The binder, a nanobody, covers a β-strand and the adjacent, largely nonpolar face of a helix on the phosphocarrier protein HPr from Clostridiaceae. All structures and outcomes here come from computational prediction rather than from an assay.

Target: MIRKEFVIRNELGLHSRAAALFVKTTNKFMSDIFIERQDEKVNAKSIMGIMALGISKNSKITIVIDGPDEMEAIKALEKVINEDLLNL

Starting binder: EVQLVESGGGLVQAGDSLRLSCTASGRTSSIKLMAWFRQAPGKEREFVSVIVRVNGYTDYADSVRGRFSISADSAKNTVYLQMNSLKPEDTAVYYCAVNILLKGLGDNIADWFQHWGQGTQVTVSS

Structure prediction before any mutation:
């Protein structure tokens, strides 16, 4: 199990096409992936769950990954959040 | 804590339109999602449509996409389902549901919802 905090820096946050790219990335992995924020916890593979959180620019979130490919998943998500979403 | 009252059901002909309403009362400030589900005789309850309160994002079951439209009036705590081009297969009891807590949201979308209305019957005849 991996838990890592991120700050969402892209203009769209996790909405619209940014949410779509994020969810496309999370769905590549066998591991369970969740976003936690305060007392909220949603399946990060669900586009509806991501949209329901209303994650905007400068939001602080925790990503929780648990499964056989968790190391690969965290690396992919670090790249998405810190690089790919900023180029949308 | 949250009470839901549905209305607008009825008997219509194939090709007709119907508009369902659901009004929430009580502690409505905690509502995160509002949704419509339906259950036909002898079938499992199925997802129809959802609207996210904070940003207005909507989604639909494939069987109704392009024919049904969900909308909300935040001032009235009311969600609507506009059902166009109705088919006999749309015959069901339609339920309004709300989510008040974004926690433990699993793969079964019906389990996301804590409060449910009593349902309103929609019957579409040939």
């Amino acid at each position: 199990m991996i838990r890592k905090e991120f700050v969402i820096r892209n203009e769209l946050g996790l909405h619209s096409r940014a949410a779509a790219l994020f969810v496309k990335t999370t769905n590549k992995f066998m591991s369970d992936i969740f976003i936690e924020r305060q007392d909220e916890k949603v399946n990060a593979k669900s586009i509806m769950g991501i949209m329901a959180l209303g994650i905007s620019k400068n939001s602080k979130i925790t990503i929780v990954i648990d499964g056989p490919d968790e190391m690969e998943a965290i690396k992919a998500l670090e790249k998405v959040i810190n690089e790919d979403l900023l180029n949308l | 804590e949250v009470q839901l009252v549905e209305s607008g059901g009825g008997l219509v002909q194939a090709g007709d339109s119907l508009r369902l309403s659901c009004t929430a009362s009580g502690r409505t400030s905690s509502i995160k999602l509002m949704a419509w589900f339906r259950q036909a005789p002898g079938k499992e309850r199925e997802f129809v449509s959802v609207i996210v309160r904070v940003n207005g994002y909507t989604d639909y079951a494939d069987s109704v996409r392009g024919r049904f439209s969900i909308s909300a009036d935040s001032a009235k705590n009311t969600v609507y389902l506009q059902m166009n081009s109705l088919k006999p297969e749309d015959t069901a009891v339609y339920y309004c549901a709300v989510n008040i807590l974004l926690k433990g949201l699993g793969d079964n979308i019906a389990d996301w919802f804590q409060h449910w209305g009593q349902g309103t019957q929609v019957t579409v005849s040939s």

Numbering is sequential along each chain, not by an antibody scheme. Initially, binder CDR3 residues L102 and G104 form backbone hydrogen bonds with target strand residue K41, while side chains from all three CDRs meet the target helix around M48 and A52. Each mutant is compared with the parent sequence, the best design so far.

## Mutant 1: Y57R, L102K

With Y57R and L102K, predicted affinity falls. In the parent sequence, CDR2 residue Y57 rests on target M48 and M51, and L102 on target E40, A52 and L53. The mutant cannot be placed reliably. Charges probably suit these mostly nonpolar sites poorly, although the two effects cannot be separated.

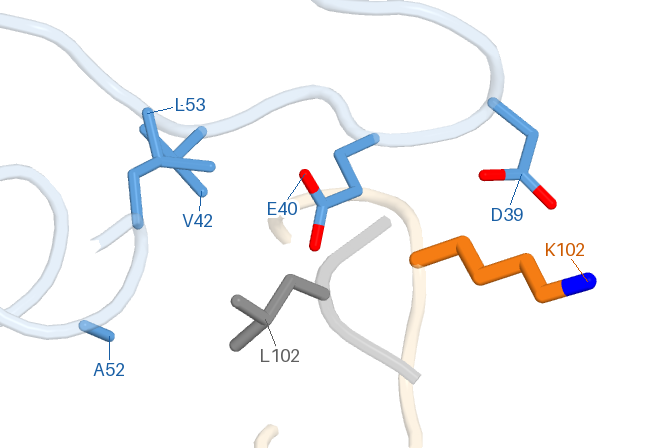
L102K overlaid on the parent pose near target E40, A52 and L53, with the old side chain gray, the new one orange and target residues blue. Here and below, any dashes link polar atoms that lie close in one sampled model; a bond that most other predictions lack is treated as absent in the text.

## Mutant 2: L102Y

L102Y ranks worse. The leucine's packing between the target strand and helix gives way to an uncertain binding mode. Tyrosine's hydroxyl may be costly to bury, or this version of the loop may not accommodate a ring.

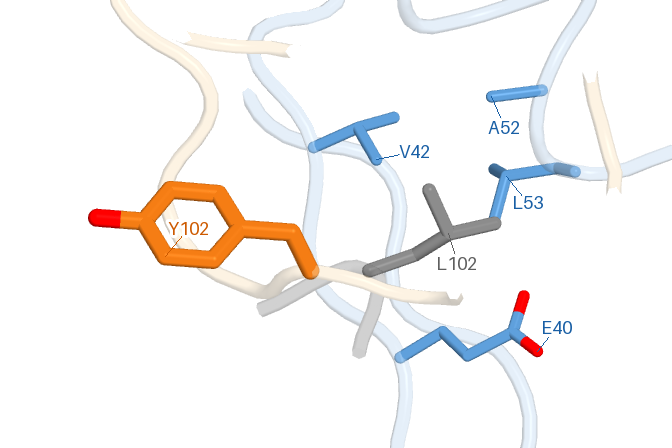
L102Y beside target E40, V42, A52 and L53.

## Mutant 3: V50L, K103D

Together, V50L and K103D underperform in silico. Binder V50, in CDR2, contacts target M48, whereas K103, in CDR3, only grazes target D39 and K41. No dependable complex is predicted, so crowding of M48 and repulsion from D39 remain conjectures.

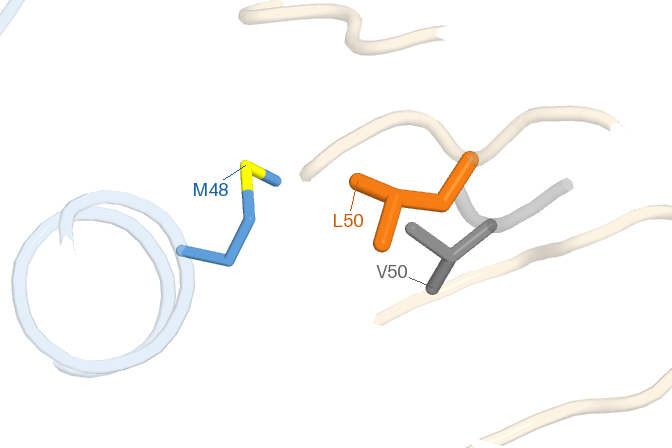
V50L beside target M48.

## Mutant 4: L102R

L102R is expected to reduce affinity. Arginine could in principle pair with target E40, but no convincing arrangement emerges. Leucine's nonpolar contact with target A52 and L53 is probably worth more.

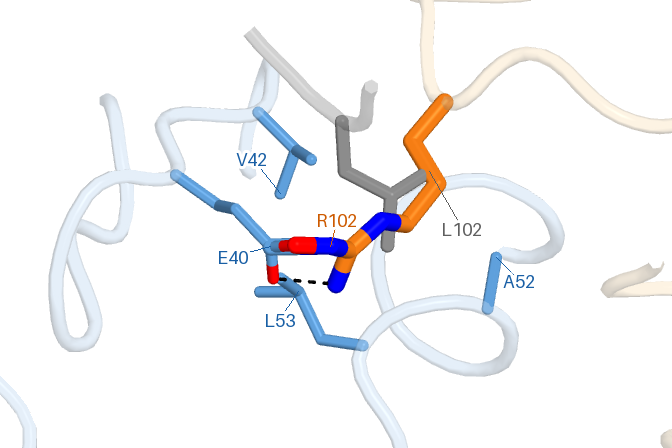
L102R near target E40, V42, A52 and L53.

## Mutant 5: L33Y, V52D

Predicted affinity decreases with L33Y and V52D. Both original residues, in CDR1 and CDR2 respectively, lie against target A52, and the mutant's contacts are unresolved. An alanine methyl offers nothing to a hydroxyl or carboxylate, so either change could be responsible.

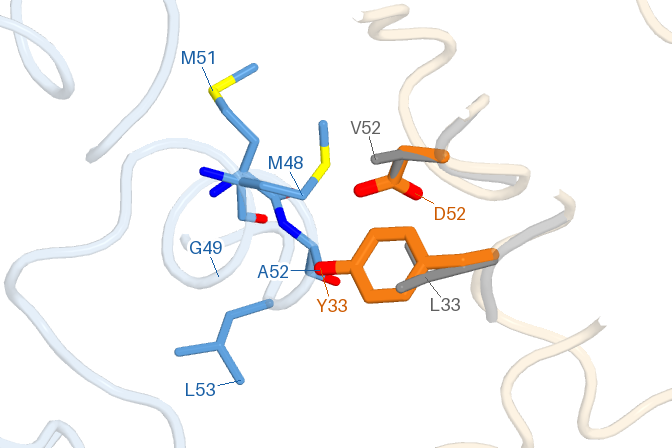
L33Y and V52D overlaid on the parent pose near target M48, M51 and A52.

## Mutant 6: L102Q

The L102Q mutant ranks worse. It has no trustworthy placement on the target. Glutamine is uncharged and near leucine in size, which suggests that polarity itself is unwelcome beside target A52 and L53.

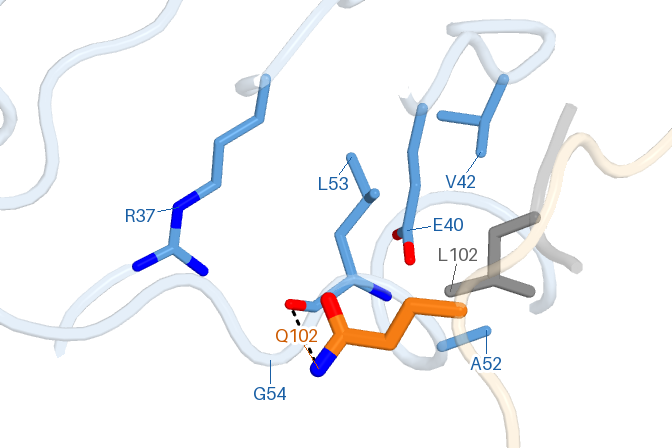
L102Q among target E40, V42, A52 and L53.

## Mutant 7: L33F

L33F underperforms in silico. Leucine touches target A52, whereas the phenylalanine mutant docks only with low confidence. Because the change preserves hydrophobicity, ring size or shape is the likelier problem, as it may be for L33Y.

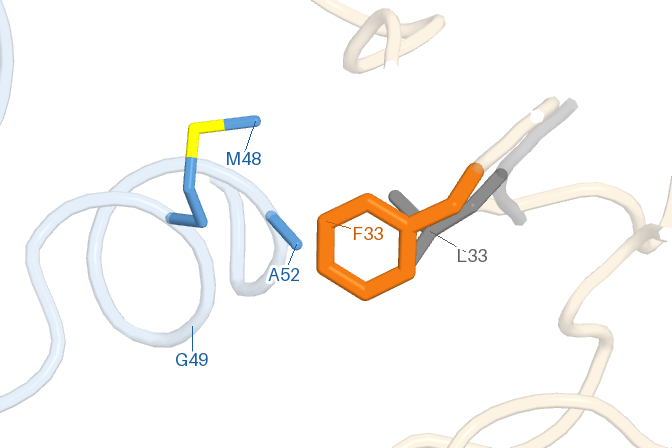
L33F near target M48, G49 and A52.

## Mutant 8: G104L

With G104L, predicted affinity rises sharply, and this mutant becomes the parent sequence. Glycine offers only a backbone hydrogen bond to target K41. Leucine keeps it, adds another to the backbone of target N43 and packs against target V42, plausibly securing CDR3 along the strand. Elsewhere, binder framework residue F47 reaches target M48, binder K103 bonds to the target D39 backbone, and binder L105 meets target F34.

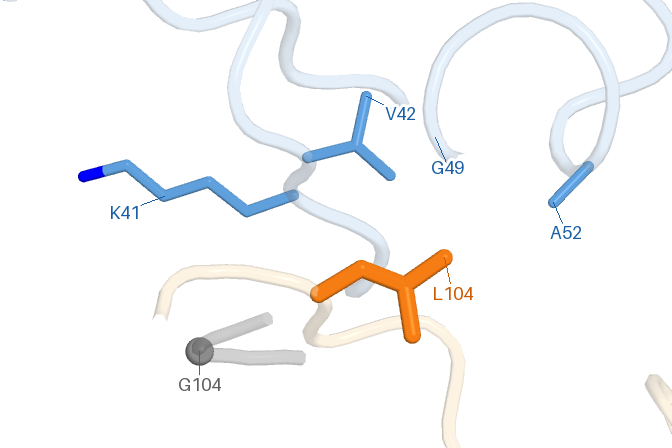
G104L near target K41, V42, G49 and A52, with the old binder overlaid on the new pose.

## Mutant 9: I100G

Predicted affinity falls with I100G. Neither residue at this CDR3 position contacts the target consistently, yet binder F47 and D59 leave target M48, and binder K103 loses its hydrogen bond. Binder L102 gains target V42, and binder K32 forms a salt bridge with target E40 while approaching the like-charged R37. The isoleucine may therefore act indirectly, by supporting the loop's shape.

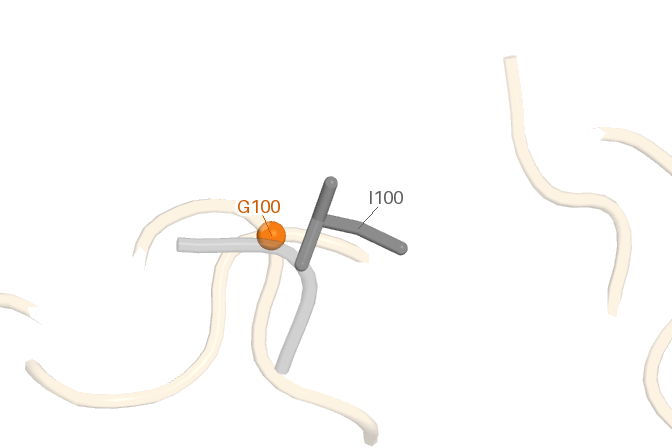
I100G, with no target residue close enough to draw.

## Mutant 10: L102R

In the G104L background, L102R ranks far worse. Leucine's contacts with target E40, K41 and A52 have no reliable counterpart in the mutant. The extended strand pairing apparently does not make a charge tolerable here.

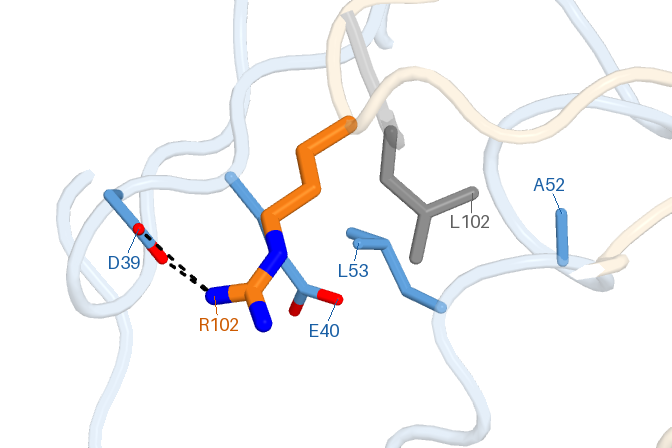
L102R beside target D39, E40, A52 and L53.

## Mutant 11: L104F, W112N

L104F combined with W112N is expected to reduce affinity. Binder F104 lies on target helix residues M48, G49 and A52 instead of pairing with the strand. In CDR3, N112 only brushes target S46 and M48, where tryptophan packed against the methionine. CDR2 contacts also shift, and binder N55 loses its bond to the target M51 backbone. Either change could drive this rearrangement.

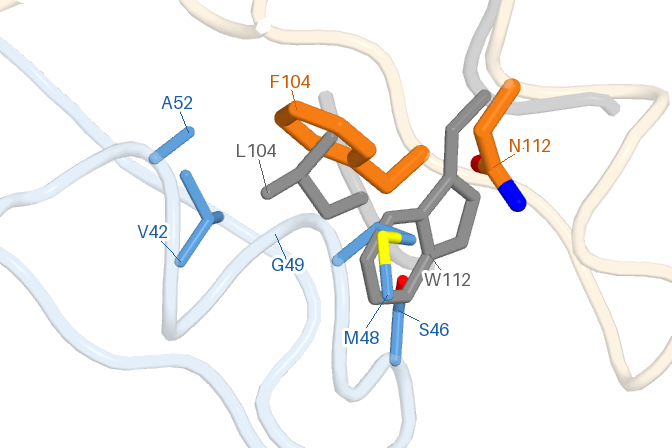
L104F and W112N near target V42, M48 and A52, with the old binder overlaid on the new pose.

## Mutant 12: V52D, L102F

Predicted affinity decreases steeply with V52D and L102F. Both original residues contact target A52, and the mutant's position is uncertain. Burying aspartate against that alanine is a plausible penalty, shared with mutant 5, but this pair isolates neither change.

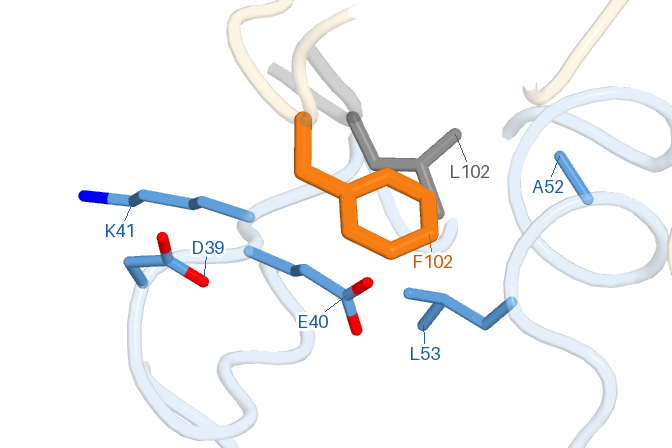
L102F overlaid on the parent pose near target E40, K41, A52 and L53.

## Mutant 13: L101T, D107N

L101T with D107N outperforms the parent sequence in silico, and both CDR3 changes are carried forward. Binder D107 scarcely reaches target N43, whereas N107 hydrogen-bonds to it, perhaps because an amide can donate as well as accept. Binder position 101 has no stable target contact before or after, though it may contribute indirectly. The gain comes despite binder K103 and L105 losing contacts with target D39 and V42, respectively.

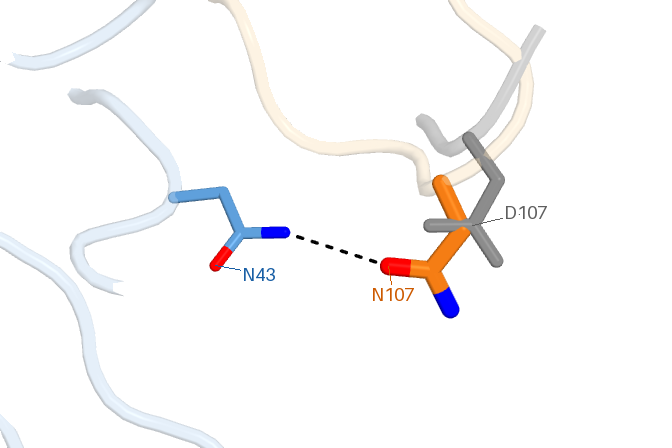
D107N beside target N43.

## Mutant 14: L104Q

Predicted affinity falls markedly with L104Q. Glutamine only skims target K41, giving up leucine's packing on target V42 and both backbone bonds. Binder L105 takes over those interactions but abandons target F34. The loop appears to slip by one residue, keeping a leucine against the valine.

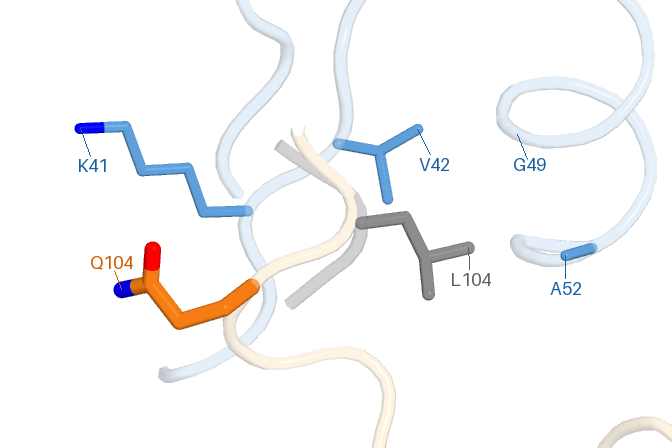
L104Q near target K41, V42, G49 and A52.

## Mutant 15: L102F

On its own, L102F is expected to enhance affinity greatly, and it joins the parent sequence. Phenylalanine retains the contacts with target E40, K41 and A52 and adds V42 and L53, probably filling the space between strand and helix more fully without burying a polar group. Binder N55 switches its hydrogen bond from the target M51 backbone to that of A52, and binder K103 regains target D39. This implicates V52D in mutant 12, although the backgrounds differ.

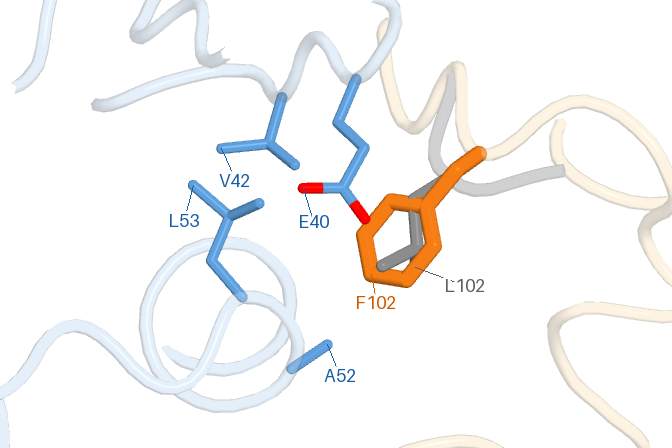
L102F among target E40, V42, A52 and L53.

## Mutant 16: F102W, N107S

The F102W and N107S pair ranks far worse. No credible complex remains to inspect. Tryptophan may be too large for phenylalanine's site, serine may be too short to reach target N43, or both.

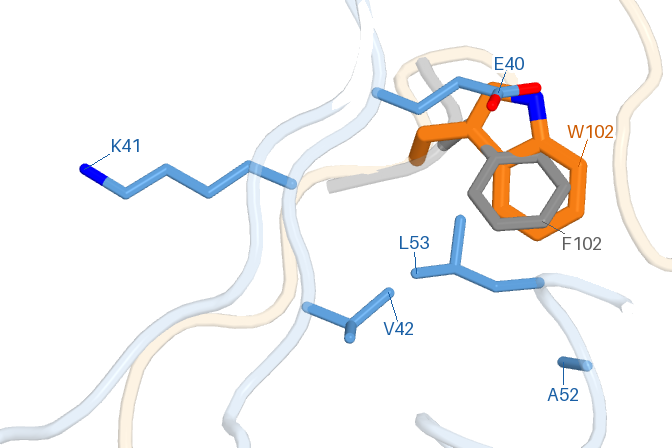
F102W overlaid on the parent pose near target E40, V42, A52 and L53.

## What the predictions favor

The best design carries L101T, L102F, G104L and D107N, and ranks far better than the start.

Final binder: EVQLVESGGGLVQAGDSLRLSCTASGRTSSIKLMAWFRQAPGKEREFVSVIVRVNGYTDYADSVRGRFSISADSAKNTVYLQMNSLKPEDTAVYYCAVNITFKLLGNNIADWFQHWGQGTQVTVSS

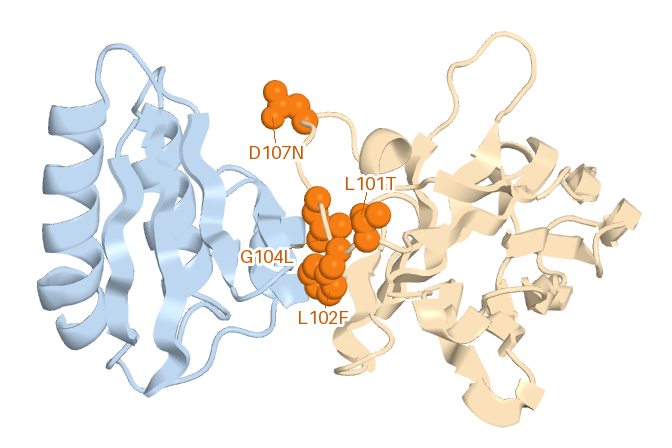
The final complex, with the target pale blue, the binder pale orange and the side chains that differ from the start as orange spheres.

The predictions favor a CDR3 that pairs its backbone with target K41 and N43 while laying nonpolar side chains around target V42. Single changes support leucine at binder position 104 and phenylalanine at 102, the latter bridging strand and helix. Asparagine at 107 adds a hydrogen bond, although its benefit is seen only alongside T101. Binder F47, V52, Y57, I109 and W112 provide hydrophobic cover for target M48, M51 and A52.

In the binder, the predictions disfavor charged or polar groups at 102, glutamine at 104, phenylalanine at 33 and glycine at 100. Paired changes also caution, less directly, against aspartate at 52, tryptophan at 102, phenylalanine at 104 and the loss of W112.